# Mutating a nanobody against a ginger lipid transfer family protein

Target, a bifunctional inhibitor/plant lipid transfer protein/seed storage helical domain-containing protein from Zingiber officinale: MTCADVRKIVGTSCVNYVTGKEAHASPTCCAAVHDLQARTPTTAMRRLVCNCLKTEATRIKNIQDQLLAALPGQCAVSLSFRLSVHIDCASIP

Starting nanobody: DVQLQASGGGSVQAGGSLRLSCVASQNIEKLFFMGWYRQVPGSQRERVALIIGTYELYAGSVEGRFTISRDNAKNSIYLQMNNLKPEDSAVYYCRAFTGNDYWGQGTQVTVSS

The two are predicted to dock like this:
């Protein structure tokens, strides 16, 4: 799985939520979150996706860290770590 | 409060088909998503298929063989399972999410080689 694959899955579907323009994550956004979770069964794959998404996030102004942290709960996805714009992708399990 | 009743499980030989049904106690158009999960004893439940908005998502192991669908008039979702394999044997659970998580009782699927 490549960063191009990650970009194709997620697109811009979560941008309005994580920037505060929408109050709740959209169905399109949550579908992308579930799809990425299913495609990342190993630590190496999760770290790869994390780095890809961090790169994409540099192109988005005004991401609100608290909204990003709440995203898994809004989509009913369980993660063992907290999402953050400051995340160290090498440290996630 | 959403109640879910799953049915349609049974025994079938490898290569066969089954169709699972899940009836919700409320209008499924108001649910954020619904889906099918399965569990083999001693393992965690694994996602099989989801409907969220207009999207259908599948586990890689069932893609091309299983189809999730919904019928809003009957407040139901379905899982059409074709070309069944012994590794598909599990208890299948229906899930609904609205901010709160709801699970059905499950229906057993057994595939013989």

The site on the target includes helical residues Pro27, Cys30, Ala31, His34, Asp35, Gln74 and Cys75, with His24, Ser26 and Ala76 in loops. Of the nanobody's binding loops, CDR1 initially sets Phe32 against target Ser26, Pro27 and Cys30, and Phe33 against target Ala76. In CDR2, Leu50, Ile52 and Tyr55 cover the target helix from Pro27 to His34. Phe97 in CDR3 meets target Gln74 and Ala76, while framework Arg47 hydrogen-bonds to target His34.

All structures and outcomes here are computed, not measured. Each round mutates the template, the best nanobody so far. Numbering runs sequentially along each chain, without an antibody scheme.

## Round 1: Phe32 to Val, Phe33 to Trp, Phe97 to Arg

Problem: What does replacing three phenylalanines in CDR1 and CDR3 do?

Solution: The variant ranks lower and is dropped. The original rings cover target Pro27, Gln74, Ala76 and their neighbours. Their replacements cannot be placed reliably, and no single mutation can be blamed.

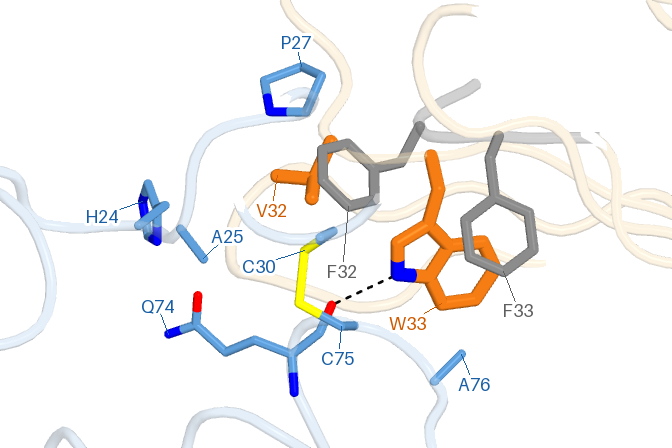
Phe32 to Val and Phe33 to Trp, with old side chains gray, new ones orange and target residues, including Pro27, Gln74 and Ala76, blue. These views use one predicted model apiece and draw its polar contacts as dashes; the discussion ignores those that don't recur across predictions.

## Round 2: Phe32 to His, Leu57 to Met, Arg95 to Leu, Phe97 to Glu

Problem: How does a more negative CDR3 fare alongside mutations in both other loops?

Solution: A far weaker binder is expected, so the template stays. Leu57 only grazes the target helix, as Arg95 does target Ala76. Polar replacements for the two phenylalanines may cost hydrophobic packing, but the new arrangement is uncertain.

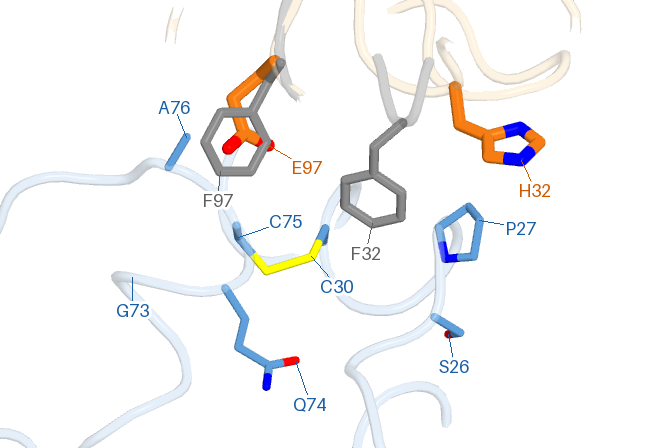
Phe32 to His and Phe97 to Glu, overlaid on the template's pose near target Pro27, Gln74 and Ala76.

## Round 3: Phe32 to Asn, Thr54 to Asp, Leu57 to Ile, Phe97 to Arg

Problem: What if two rings become polar side chains while CDR2 also changes?

Solution: This combination ranks lower and is discarded. No dependable complex emerges. Losing aromatic contact with target Pro27 and Gln74 is a possible cause, inseparable here from the CDR2 mutations.

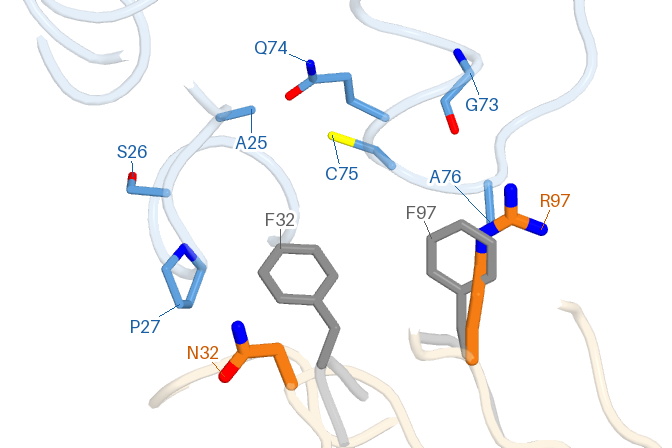
Phe97 to Arg and Phe32 to Asn, overlaid on the template's pose near target Pro27 and Gln74.

## Round 4: Phe32 to Asn, Thr54 to Asp, Asp101 to Glu

Problem: How does a related set fare with Phe97 intact?

Solution: It also ranks lower, leaving the template unchanged. Neither Thr54 nor Asp101 consistently touches the target, so suspicion falls on removing Phe32 from target Ser26, Pro27 and Cys30. The model is too uncertain to confirm this.

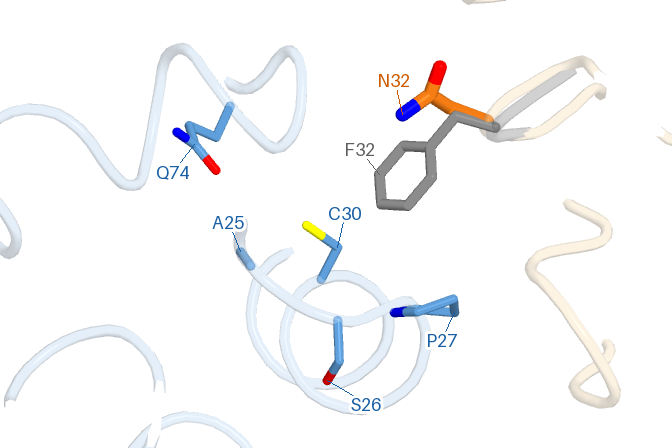
Phe32 to Asn, overlaid on the template's pose beside target Ser26, Pro27 and Cys30.

## Round 5: Phe32 to Val, Phe33 to Trp, Leu57 to Val

Problem: What follows from redistributing bulk in CDR1 and shortening a CDR2 side chain?

Solution: The design ranks far higher and becomes the template. Val32 keeps only target Pro27 from the old ring's contacts. Trp33 still rests on target Ala76 and adds a hydrogen bond to the target's Gln74 backbone; its ring has an NH donor that phenylalanine lacks. Val57 settles against target His34, which leucine only brushed.

The whole nanobody shifts. Arg47 gains a hydrogen bond to the target's Ala76 backbone and loses one to target His34. Tyr55 trades target Thr28 for His34 and Asp35, and Leu50 loosens its contact with target His34. The three mutations share the credit.

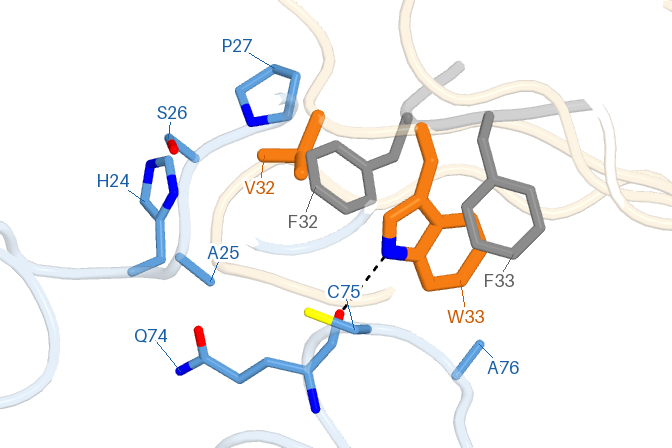
Phe32 to Val and Phe33 to Trp near target Pro27, Gln74 and Ala76.

## Round 6: Phe97 to Arg

Problem: What does this CDR3 arginine do alone?

Solution: The variant is expected to be a far weaker binder and is not kept. Phe97 lies against target Gln74, and a flexible, charged replacement leaves the complex poorly defined. This mutation may also have handicapped round 1.

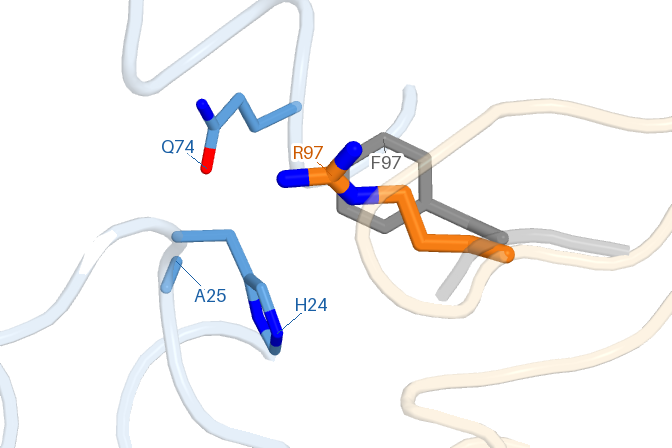
Phe97 to Arg, overlaid on the template's pose near target His24, Ala25 and Gln74.

## Round 7: Leu31 to Phe, Glu56 to Ile, Phe97 to Arg, Thr98 to Asp

Problem: How does that arginine fare with companions in all three loops?

Solution: The set ranks higher, and all four mutations enter the template. Arg97 takes over the contact with target Gln74. Asp98 only skims target His24, losing the hydrogen bond made by Thr98's backbone. Phe31 gives up a faint contact with target Pro27, and position 56 has no persistent partner before or after. These contacts do not explain the gain, though Asp98 might balance its neighbour's charge.

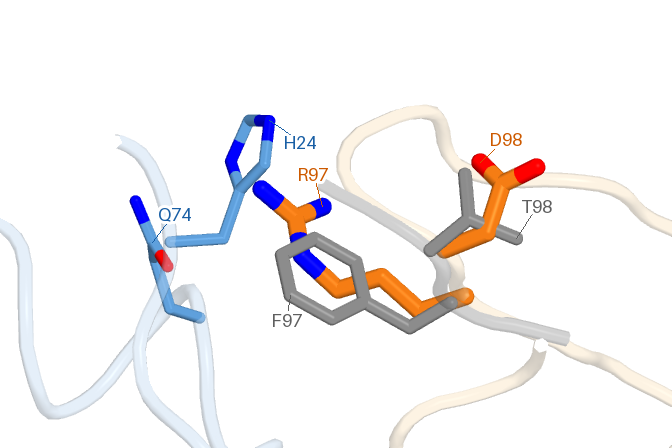
Phe97 to Arg and Thr98 to Asp beside target His24 and Gln74.

## Round 8: Thr54 to Asp

Problem: Does an added negative charge in CDR2 matter?

Solution: A stronger binder is expected, and Asp54 joins the template. Neither residue makes lasting contact with the target, so the reason is unclear. Rounds 3 and 4 included this mutation, showing that a losing set can contain a change useful elsewhere.

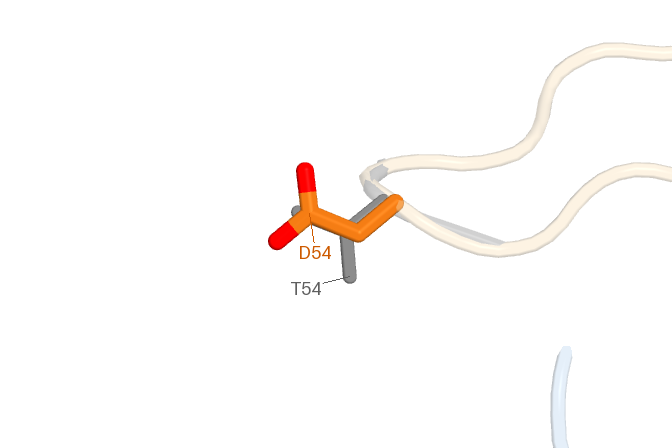
Thr54 to Asp, with no target residue near enough to draw.

## Round 9: Val57 to Ile

Problem: What does one extra carbon do at this CDR2 position?

Solution: Isoleucine ranks far lower, so valine stays. Val57 sits against target His34, whereas the variant has no reliable placement. With the chemistry so similar, limited room is a plausible cause.

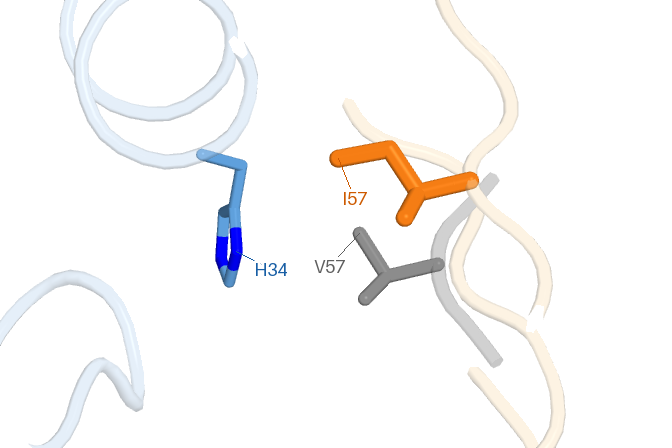
Val57 to Ile beside target His34.

## Round 10: Val32 to Asn, Val57 to Ile, Arg97 to Phe, Gly99 to Thr

Problem: What happens when Phe97 returns amid mutations in every loop?

Solution: The result ranks far lower and is set aside. Positions facing target Pro27, His34, Gln74 and His24 change together, and their new contacts are unresolved. Ile57 could suffice to explain the drop, given round 9.

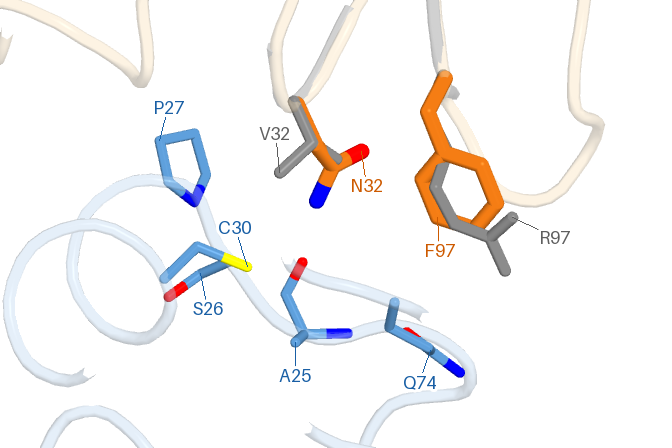
Val32 to Asn and Arg97 to Phe, overlaid on the template's pose near target Pro27 and Gln74.

## Round 11: Gly99 to Leu

Problem: How does CDR3 respond to an added hydrophobic side chain?

Solution: The prediction is a far weaker binder, and glycine remains. Gly99 lightly touches target His24, while the leucine variant cannot be positioned with confidence. The loop may need glycine's small size or backbone freedom.

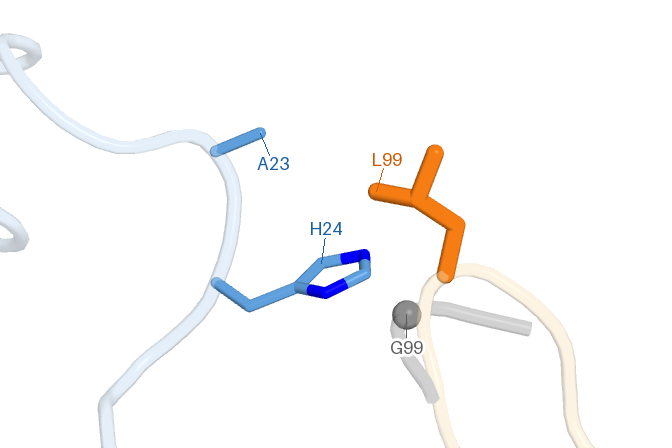
Gly99 to Leu near target Ala23 and His24.

## Round 12: Ile52 to Val

Problem: What does trimming one carbon from this CDR2 residue do?

Solution: Valine ranks far lower and is rejected. Ile52 spans target Pro27, Cys30, Ala31 and His34. Val52 keeps the others but no longer reaches Pro27, suggesting that full coverage of this largely nonpolar patch matters.

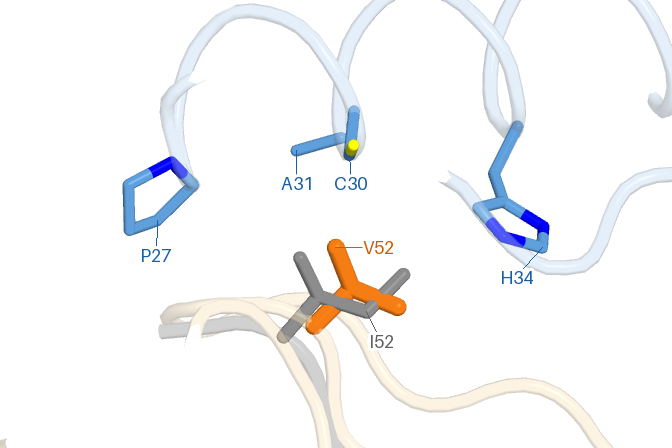
Ile52 to Val beside target Pro27, Cys30, Ala31 and His34.

## Round 13: Ile52 to Lys

Problem: What about a longer, charged side chain here?

Solution: Lysine is expected to give a far weaker binder, so the template holds. Its contacts are uncertain, but burying a charge where isoleucine covers target Pro27, Cys30 and Ala31 is probably costly.

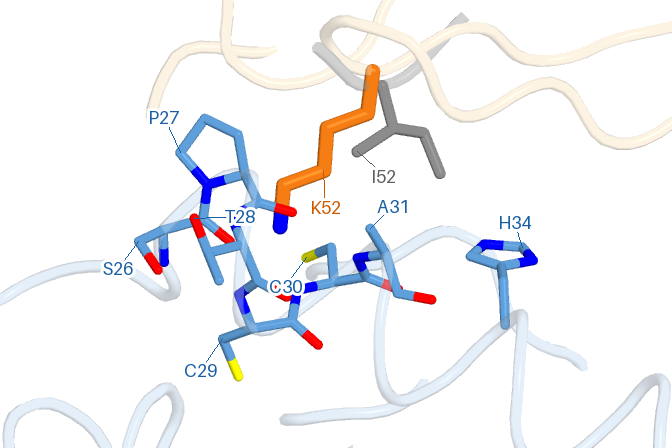
Ile52 to Lys, overlaid on the template's pose near target Pro27, Cys30, Ala31 and His34.

## Round 14: Ile52 to Pro

Problem: How does a compact, nonpolar ring compare?

Solution: It too ranks far lower, and Ile52 is retained. No clear binding geometry appears. Proline probably lacks isoleucine's reach across the target helix and may distort the CDR2 backbone.

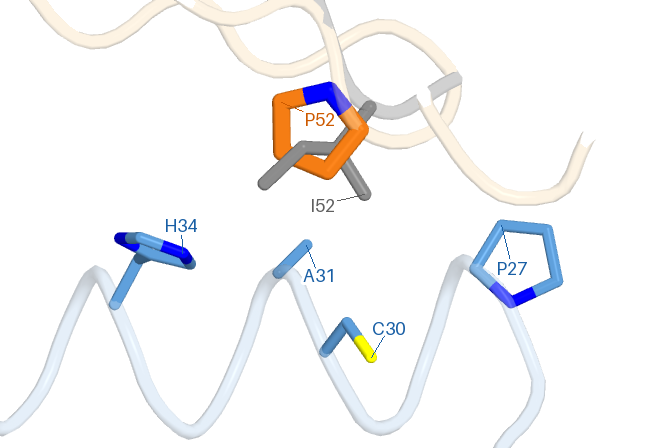
Ile52 to Pro, overlaid on the template's pose near target Pro27, Cys30, Ala31 and His34.

## Round 15: Leu50 to Ile

Problem: Does moving a side-chain branch in CDR2 matter?

Solution: The variant ranks far lower and is not adopted. Both residues make only marginal contact with target His34, Cys75 and Ala76, so the contacts leave this loss unexplained.

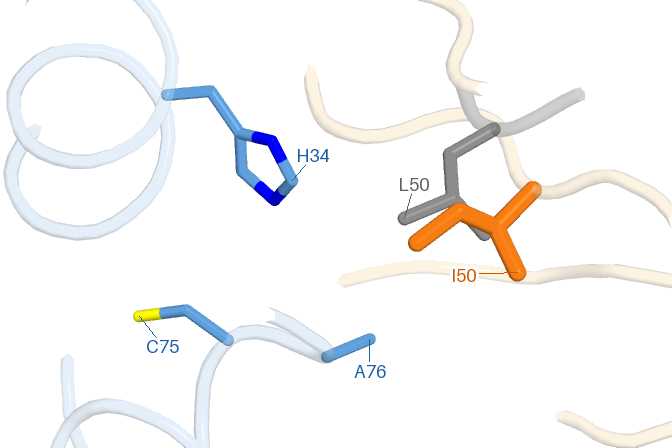
Leu50 to Ile near target His34, Cys75 and Ala76.

## Round 16: Val57 to Gln

Problem: How does a polar amide fare at position 57?

Solution: Far weaker binding is predicted, and Val57 stays. Glutamine could in principle hydrogen-bond to target His34, but no trustworthy arrangement replaces valine's contact. Its length may be a problem, as suspected for isoleucine.

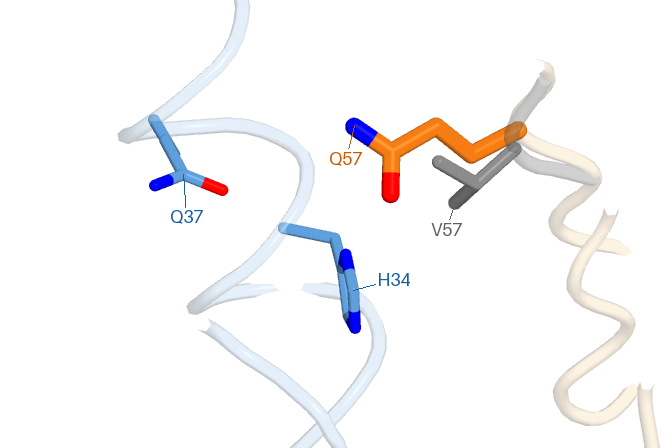
Val57 to Gln, overlaid on the template's pose beside target His34 and Gln37.

## Round 17: Gly99 to Phe

Problem: What does an aromatic ring do at this CDR3 position?

Solution: Phenylalanine ranks far lower and is dropped. Glycine's slight contact with target His24 gives way to an unresolved interface. As with leucine, the bulk may disturb the loop.

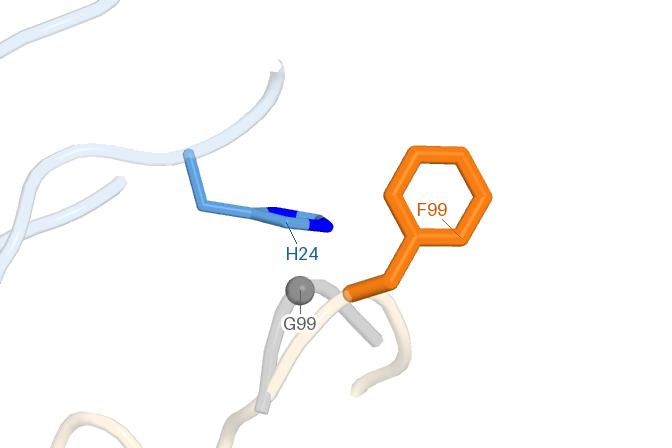
Gly99 to Phe beside target His24.

## Round 18: Val57 to Pro

Problem: What if the replacement is close to valine in size?

Solution: A far weaker binder is again expected, so nothing carries forward. Contact with target His34 can no longer be established. Small size seems insufficient, and valine's shape or backbone NH may also count.

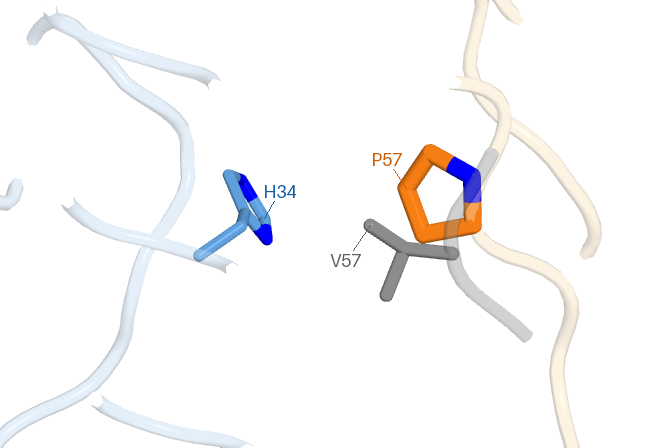
Val57 to Pro beside target His34.

## Round 19: Leu50 to Phe, Arg97 to Asp, Asp98 to Asn

Problem: What comes of enlarging a CDR2 residue while rearranging CDR3's charges?

Solution: The combination ranks far lower, and the template stands. There, Arg97 lies against target Gln74, while Leu50 and Asp98 only graze the target. Crowding or the charge reversal could be responsible, but the variant's contacts are unknown.

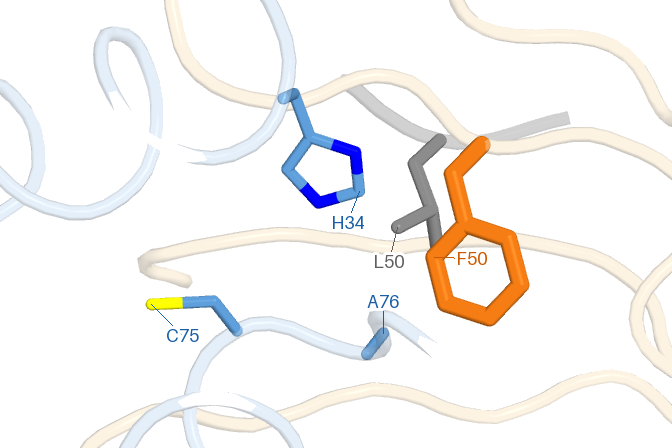
Leu50 to Phe near target His34, Cys75 and Ala76.

## The resulting design and what the target wants

The best design comes from round 8 and ranks far higher than the start, with a moderately confident predicted interface. It carries Leu31 to Phe, Phe32 to Val, Phe33 to Trp, Thr54 to Asp, Glu56 to Ile, Leu57 to Val, Phe97 to Arg and Thr98 to Asp.

Final nanobody: DVQLQASGGGSVQAGGSLRLSCVASQNIEKFVWMGWYRQVPGSQRERVALIIGDYIVYAGSVEGRFTISRDNAKNSIYLQMNNLKPEDSAVYYCRARDGNDYWGQGTQVTVSS

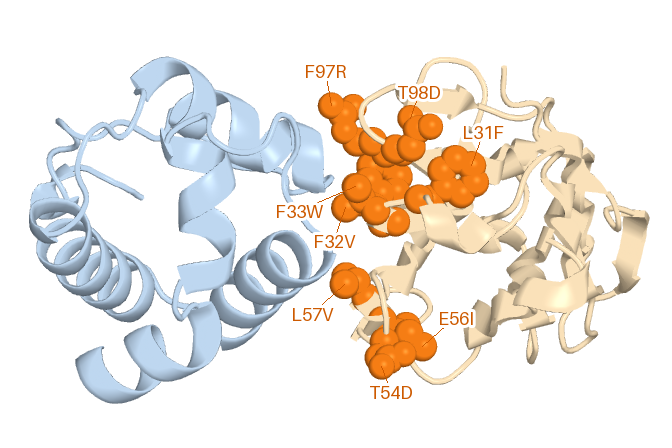
The final complex, with the target pale blue, the nanobody pale orange and side chains that differ from the start as orange spheres.

The predictions favor closely fitted hydrophobic side chains against the target helix: Ile52 across target Pro27, Cys30, Ala31 and His34, Val57 on target His34, and Val32 on target Pro27. Tyr55 extends this cover to target Asp35. Alongside, they favor hydrogen-bond donors facing the target backbone, Trp33 at target Gln74 and Arg47 at target Ala76. Evidence is firmest for Ile52 and Val57, since Val32 and Trp33 arrive in a group and Arg47 and Tyr55 are never varied.

Arg97 against target Gln74 is favored only with its round 7 companions. Leu50, Asp54 and Gly99 are preferred despite little or no direct contact. The predictions argue against shortening or charging position 52, enlarging position 57, putting proline at either, moving the branch at position 50, and adding bulk at position 99.